User: The target is a DUF302 domain-containing protein from Acidobacteriota: MRMAVGCLAAVLVLAGFGWGQEADQSQPPQEQKPPTLNPQPGPSLGGGPRTATTNDARKLLRIRTLYVQRMDNSLSDRLLENLAKMGRIRIVTAAKGADAVMRGSCLESRRLKRVHSEVFIADRNGASVWQDDLYRPYNPPALQKAVEDTALLVVQHLTDSIRTAEGQ

The starting minibinder is: HSRALRRRYHRERRRYERERRALRRIERRLAARYRRADAGEDDDDEEAEDELEDEAERQFYRKYRVKRRFKRVAAEYNQ

Folding the sequences together gives this model.
Amino acid sequence: MRMAVGCLAAVLVLAGFGWGQEADQSQPPQEQKPPTLNPQPGPSLGGGPRTATTNDARKLLRIRTLYVQRMDNSLSDRLLENLAKMGRIRIVTAAKGADAVMRGSCLESRRLKRVHSEVFIADRNGASVWQDDLYRPYNPPALQKAVEDTALLVVQHLTDSIRTAEGQ
Amino acid sequence: HSRALRRRYHRERRRYERERRALRRIERRLAARYRRADAGEDDDDEEAEDELEDEAERQFYRKYRVKRRFKRVAAEYNQ
Repeated sequence: MRMAVGCLAAVLVLAGFGWGQEADQSQPPQEQKPPTLNPQPGPSLGGGPRTATTNDARKLLRIRTLYVQRMDNSLSDRLLENLAKMGRIRIVTAAKGADAVMRGSCLESRRLKRVHSEVFIADRNGASVWQDDLYRPYNPPALQKAVEDTALLVVQHLTDSIRTAEGQ
Repeated sequence: HSRALRRRYHRERRRYERERRALRRIERRLAARYRRADAGEDDDDEEAEDELEDEAERQFYRKYRVKRRFKRVAAEYNQ
């Protein structure tokens, strides 16, 4: 049945193909077979902040305490584990009084075999300070490794963002 | 920053935020369907799930296109 709606899959094809390399370029889709959902090389795990964005470098440097809101698929638990290793930011148990709040989402697409995560840091006033928006491959329904990898990457990207801000 | 560039920056930022939220809403609907299927509830509505997956892909492409436009404007704005 789904193949009969192949015109809708044209958007699917481009989105799946473009996630790794073509994130920053517009490319109108043609009607084509959907790209294979079999494993392709995942996004680069290099230290660059391609998925992360610092909205306010000065505020980022001033964050000493952080409250982490609960997130889907245990992403917040994995983030807490990695954040504890940073040593720069103290994790607190209540949002009240924290310098900043980390919130986000972690959602799967089983057909595309991808986990899509968005992570945000906002100051006390709710103003966005830093964010990350990334995808990780996985073999459905087994999410655990992809969520663990996501948390590792997010905290690595945050660490890199802080180091970049310090050099400014 | 010129006043026109600042207005364009915030317009494009808001457009990107809207598309990001739209994709997340679709993905939450998919998550709900996955939970029902995993719980052994009637999961034979594959056509509805496939249409939702197609919608997610279309929204991802739209989000990505808008993100690229915003990043170009943001680069000018931050010079």

Where do they meet?

Model: Two binder helices lie across target strands bearing Leu107, His116, Glu118, Asp133 and Tyr135, beside a loop carrying Arg110, Arg111 and Leu112. All structures and outcomes here are computed, with no binder made or assayed.

User: What does the swap E51D do?

Model: It is predicted to be harmless, with no gain. Neither acid in helix 2 keeps hold of the target. The starting design remains the incumbent.

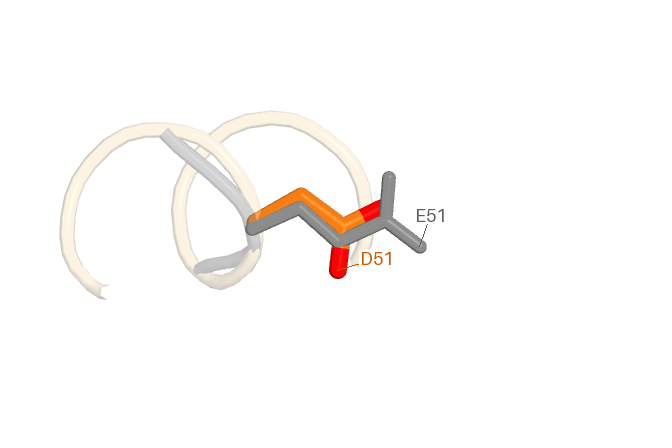
E51D, with no target residue near enough to draw; close-ups show old side chains gray, new ones orange and target residues blue. Dashes in these pictures mark polar contacts in a single prediction; a bond that most other predictions lack is treated as absent in the text.

User: And Y34W with Y64L?

Model: This candidate is expected to be a much weaker binder. Binder Tyr34 lies against target Glu108 and Arg110, hydrogen-bonding to the latter's backbone, while Tyr64 only grazes the target. No reliable complex emerges, and neither swap can be singled out.

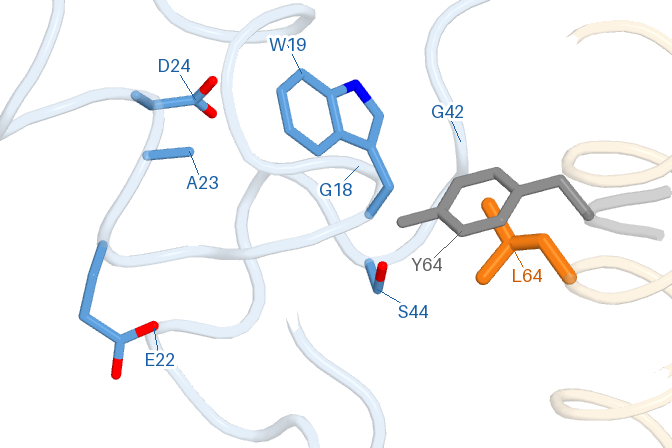
Y64L with target Gly18, Trp19 and Glu22.

User: What about E57R?

Model: It is predicted to be very harmful. Binder Glu57 rests on target Leu112; with arginine, the docking becomes uncertain. Repulsion from nearby target Arg111 may contribute.

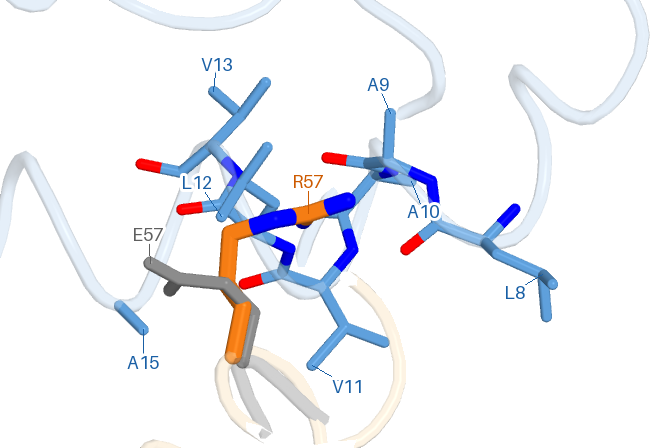
E57R on the earlier pose, with target Val11, Leu12 and Val13.

User: Y34L with R65M?

Model: The pair is predicted to be very harmful, leaving no dependable pose. Binder Arg65 has no lasting contact, so suspicion falls on losing Tyr34, though this candidate cannot settle that.

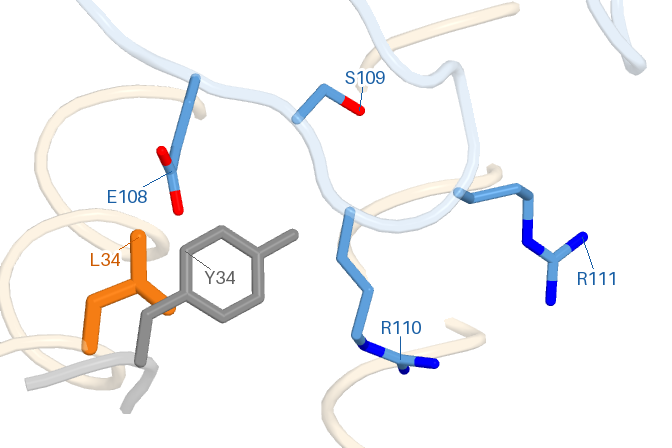
Y34L with target Glu108 and Arg110.

User: E27L with F60H?

Model: Together they are predicted to be helpful, giving a new incumbent. Leu27 keeps glutamate's packing against target Leu107 and His116, without its hydrogen bond; a nonpolar side chain plausibly suits that patch. His60 touches target His116 as well as Tyr135. The binder shifts, its Lys67 bonding to the backbone of target Thr51 and Asp133. The swaps share the credit.

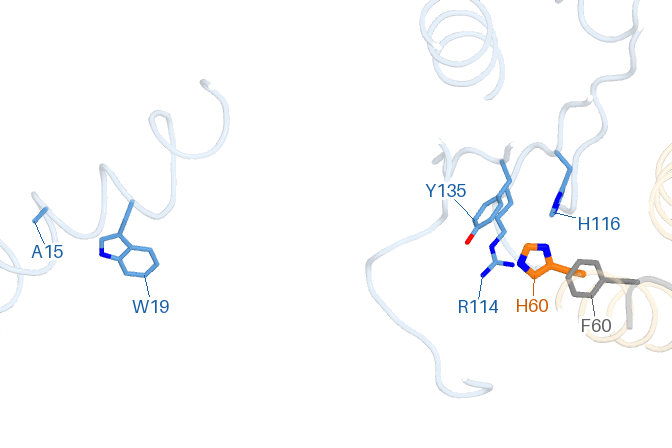
F60H with target His116 and Tyr135.

User: Y16M, R20N and K71R?

Model: Expect a much weaker binder. Met16 loses tyrosine's hydrogen bond to target Asp133. Asn20 replaces a salt bridge to target Glu118 with a hydrogen bond and leaves Phe120. Arg71, like lysine, bonds to target Thr53. The first two losses are plausible causes, but neither is isolated.

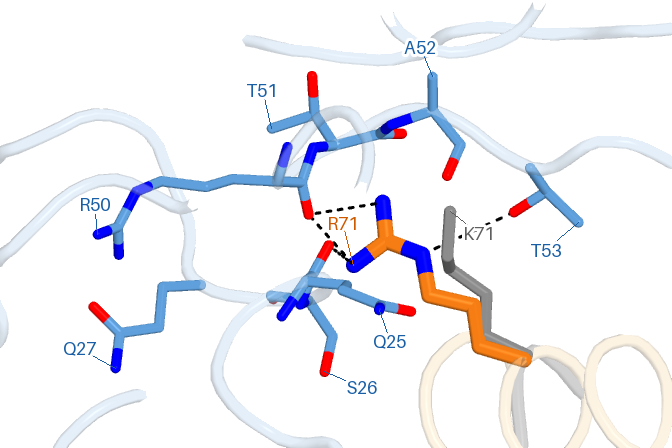
K71R with target Arg50, Ala52 and Thr53.

User: L27V?

Model: The swap is predicted to be very harmful, and the binder finds no convincing placement. Valine may be too short to cover target Leu107 and His116 as leucine does.

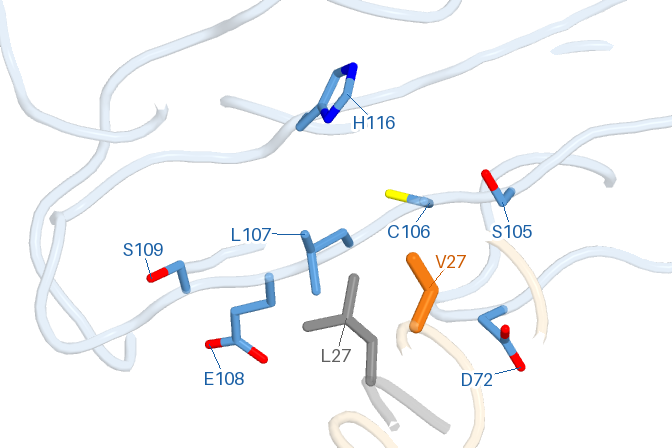
L27V with target Leu107 and His116.

User: Y64E?

Model: This candidate is expected to be a stronger binder and becomes the incumbent. Tyrosine's packing on target Tyr135 gives way to an acid near target Asp133, which should repel it and doesn't explain the gain. The binder also repositions, bringing its Lys63 against Asp133 and its Tyr16 against target Gln131, which may compensate.

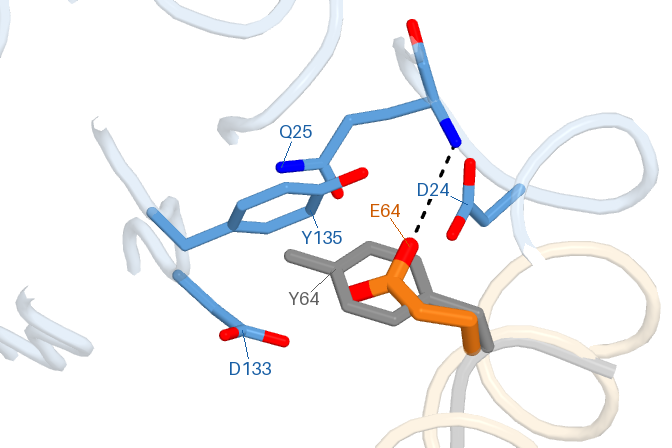
Y64E with target Asp133 and Tyr135.

User: E64Y, F70Q and K71H?

Model: They are predicted to be harmless overall, and the incumbent stays. Tyr64 removes the like-charge pairing but finds no steady partner. Gln70 loses phenylalanine's contact with target Thr53, and His71 keeps target Arg50 while releasing Ala52 and Thr53. New hydrogen bonds from binder Arg13 and Glu17 may offset this.

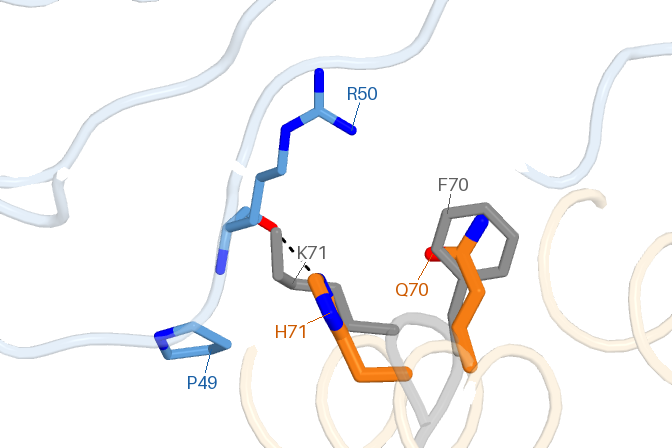
K71H and F70Q with target Pro49 and Arg50.

User: L23Y, L27I and E53V?

Model: A much weaker binder is expected. Tyr23 reaches target His116 more fully than leucine, but Ile27 loses it, keeping only Leu107. Val53 cannot make glutamate's hydrogen bonds to target Ser109 and the Arg111 backbone. Isoleucine, like valine, branches near the backbone and may fit position 27 poorly, though the blame is shared.

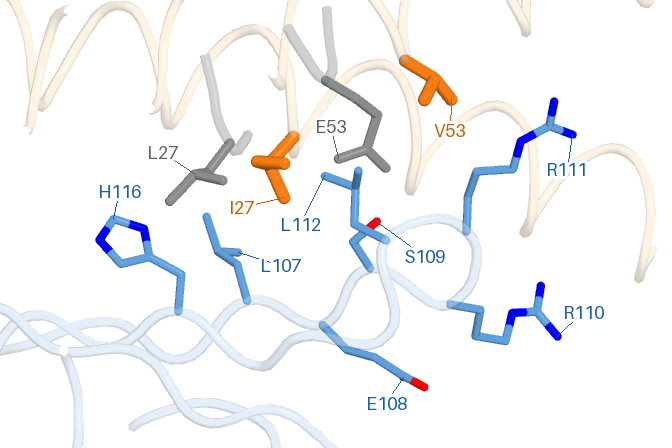
E53V and L27I with target Leu107, Ser109, Arg111 and His116.

User: K63E?

Model: Reversing this charge is predicted to be very harmful. Binder Lys63 forms a salt bridge with target Asp133, whereas glutamate makes no stable contact. That acidic spot appears to need a positive partner.

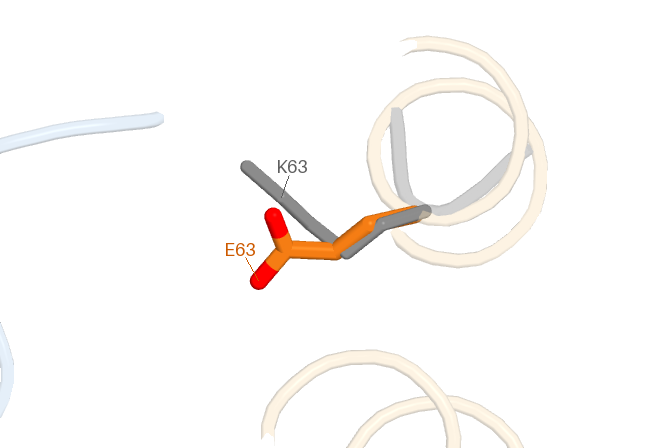
K63E, with no target residue near enough to draw.

User: K71F?

Model: It is predicted to be neutral, so the incumbent stands. Lysine's hydrogen bonds to target Arg50, Ala52 and Thr53 disappear, and phenylalanine leans on target Glu22 instead. Those bonds seem replaceable.

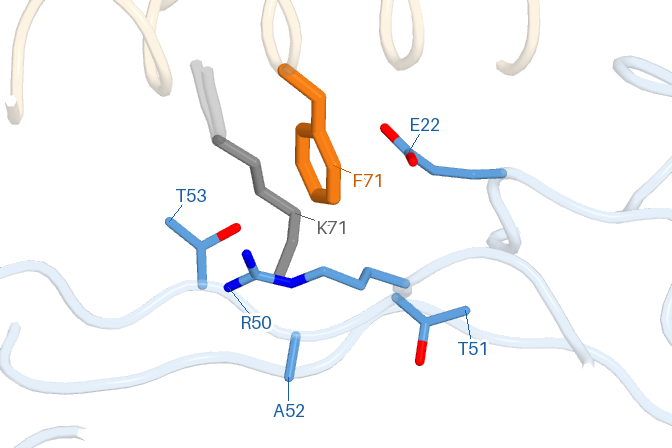
K71F with target Glu22, Arg50 and Thr53.

User: E57P?

Model: Proline here is predicted to be very harmful, with no trustworthy complex. It removes the glutamate lying against target Leu112 and, lacking a backbone NH, may distort helix 2.

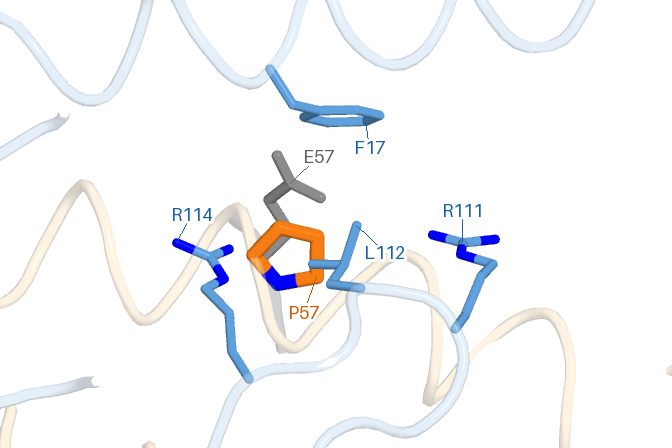
E57P on the earlier pose, with target Arg111 and Leu112.

User: L27R with D38L?

Model: This candidate is expected to bind far more weakly and has no credible pose. Arg27 puts a charge where leucine meets target Leu107, and Leu38 cannot keep aspartate's salt bridge to target Arg110. Either could be responsible.

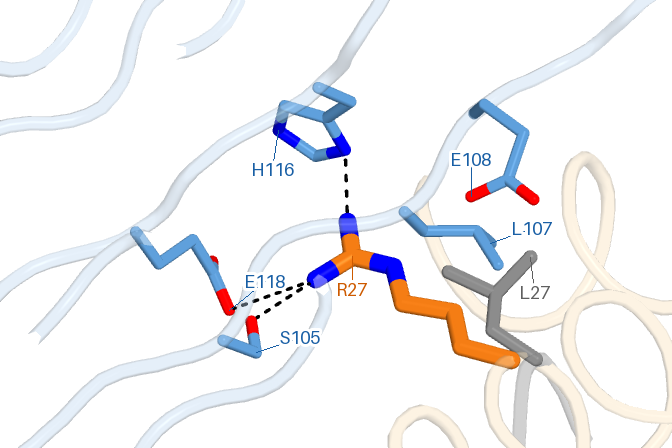
L27R with target Leu107 and His116.

User: Y34D, D54E and K71E?

Model: The trio is predicted to be very harmful. Asp34 keeps the backbone bond to target Arg110 but loses Glu108. Glu54 drops aspartate's salt bridge to target Arg111, despite having the same charge. Glu71 merely brushes the target residues that lysine bonds to. Their effects cannot be separated.

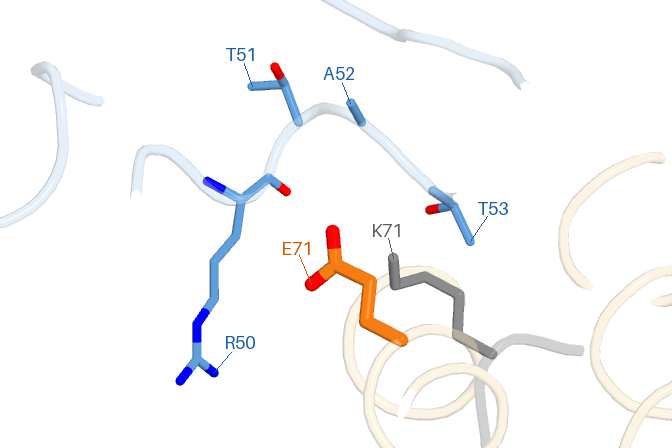
K71E with target Arg50, Ala52 and Thr53.

User: R20E, E57V and K63R?

Model: The expected result is a much weaker binder. Glu20 gives up the salt bridge to target Glu118 and sits near the similarly charged Asp133. Arg63 leaves Asp133 for target Tyr135, while Val57 keeps target Leu112 and adds Arg111. Leaving the target's acids without these partners is a likely cost.

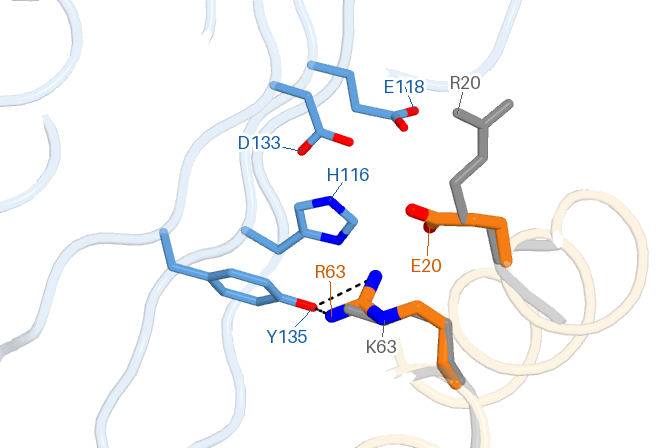
R20E and K63R with target Glu118, Asp133 and Tyr135.

User: Y34L by itself?

Model: Alone, it is predicted to be very harmful. Leucine still touches target Arg110 but loses Glu108 and the backbone hydrogen bond. Considering the tryptophan and aspartate candidates too, the position seems to need tyrosine's particular combination of ring and hydroxyl.

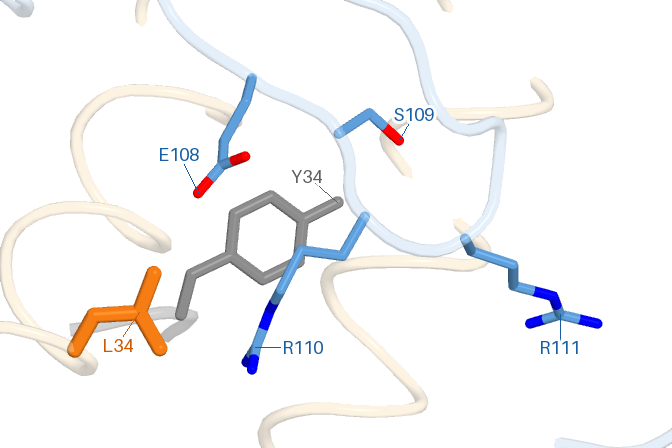
Y34L with target Glu108 and Arg110.

User: R24F, H60F and Y61P?

Model: This combination is expected to be a stronger binder and takes over as incumbent. Phe24 trades a salt bridge with target Glu118 for broad packing across Ser105, His116, Ser117 and Glu118. Phe60 adds target Leu112 to histidine's contacts with His116 and Tyr135. Neither tyrosine nor proline at 61 holds the target. Wider nonpolar coverage may explain the gain, but no swap earns individual credit.

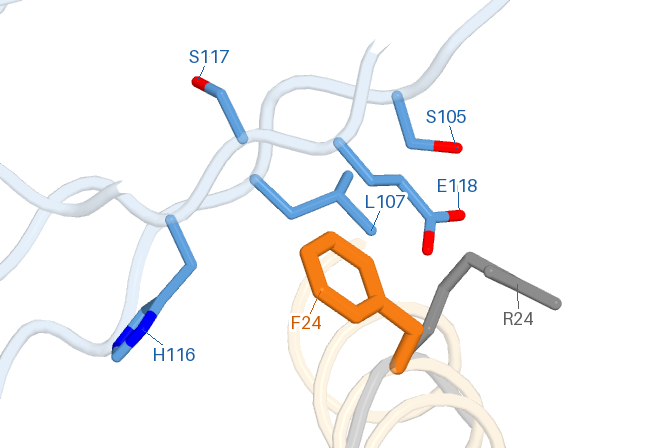
R24F with target Ser105, His116, Ser117 and Glu118.

User: Which design is best overall?

Model: That incumbent, predicted to bind far better than the start and with a confidently modelled interface. It carries R24F, E27L, Y61P and Y64E, with position 60 back to phenylalanine: HSRALRRRYHRERRRYERERRALFRILRRLAARYRRADAGEDDDDEEAEDELEDEAERQFPRKERVKRRFKRVAAEYNQ

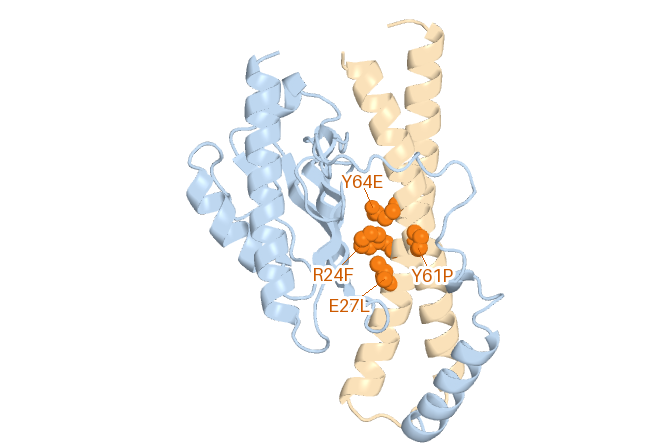
The final complex, target pale blue and binder pale orange, with side chains that differ from the start as orange spheres.

User: What does this target want from a binder?

Model: The predictions favor a nonpolar center around target His116, formed by binder Phe24, Leu27 and Phe60, with leucine also covering target Leu107. They favor binder Tyr34 against target Glu108 and Arg110.

Around that center, they favor complementary charges. Binder Arg20 pairs with target Glu118, and binder Lys63 and Lys67 with target Asp133, which binder Tyr16 also hydrogen-bonds. Acids at binder positions 38, 50, 54 and 57 meet target Arg110 and Arg111. Binder Glu64 is a favored exception, sitting near an acid, while positions 51 and 71 allow some variation.

The clearest swaps to avoid, each predicted to be very harmful alone, are valine at 27, leucine at 34, arginine or proline at 57, and glutamate at 63.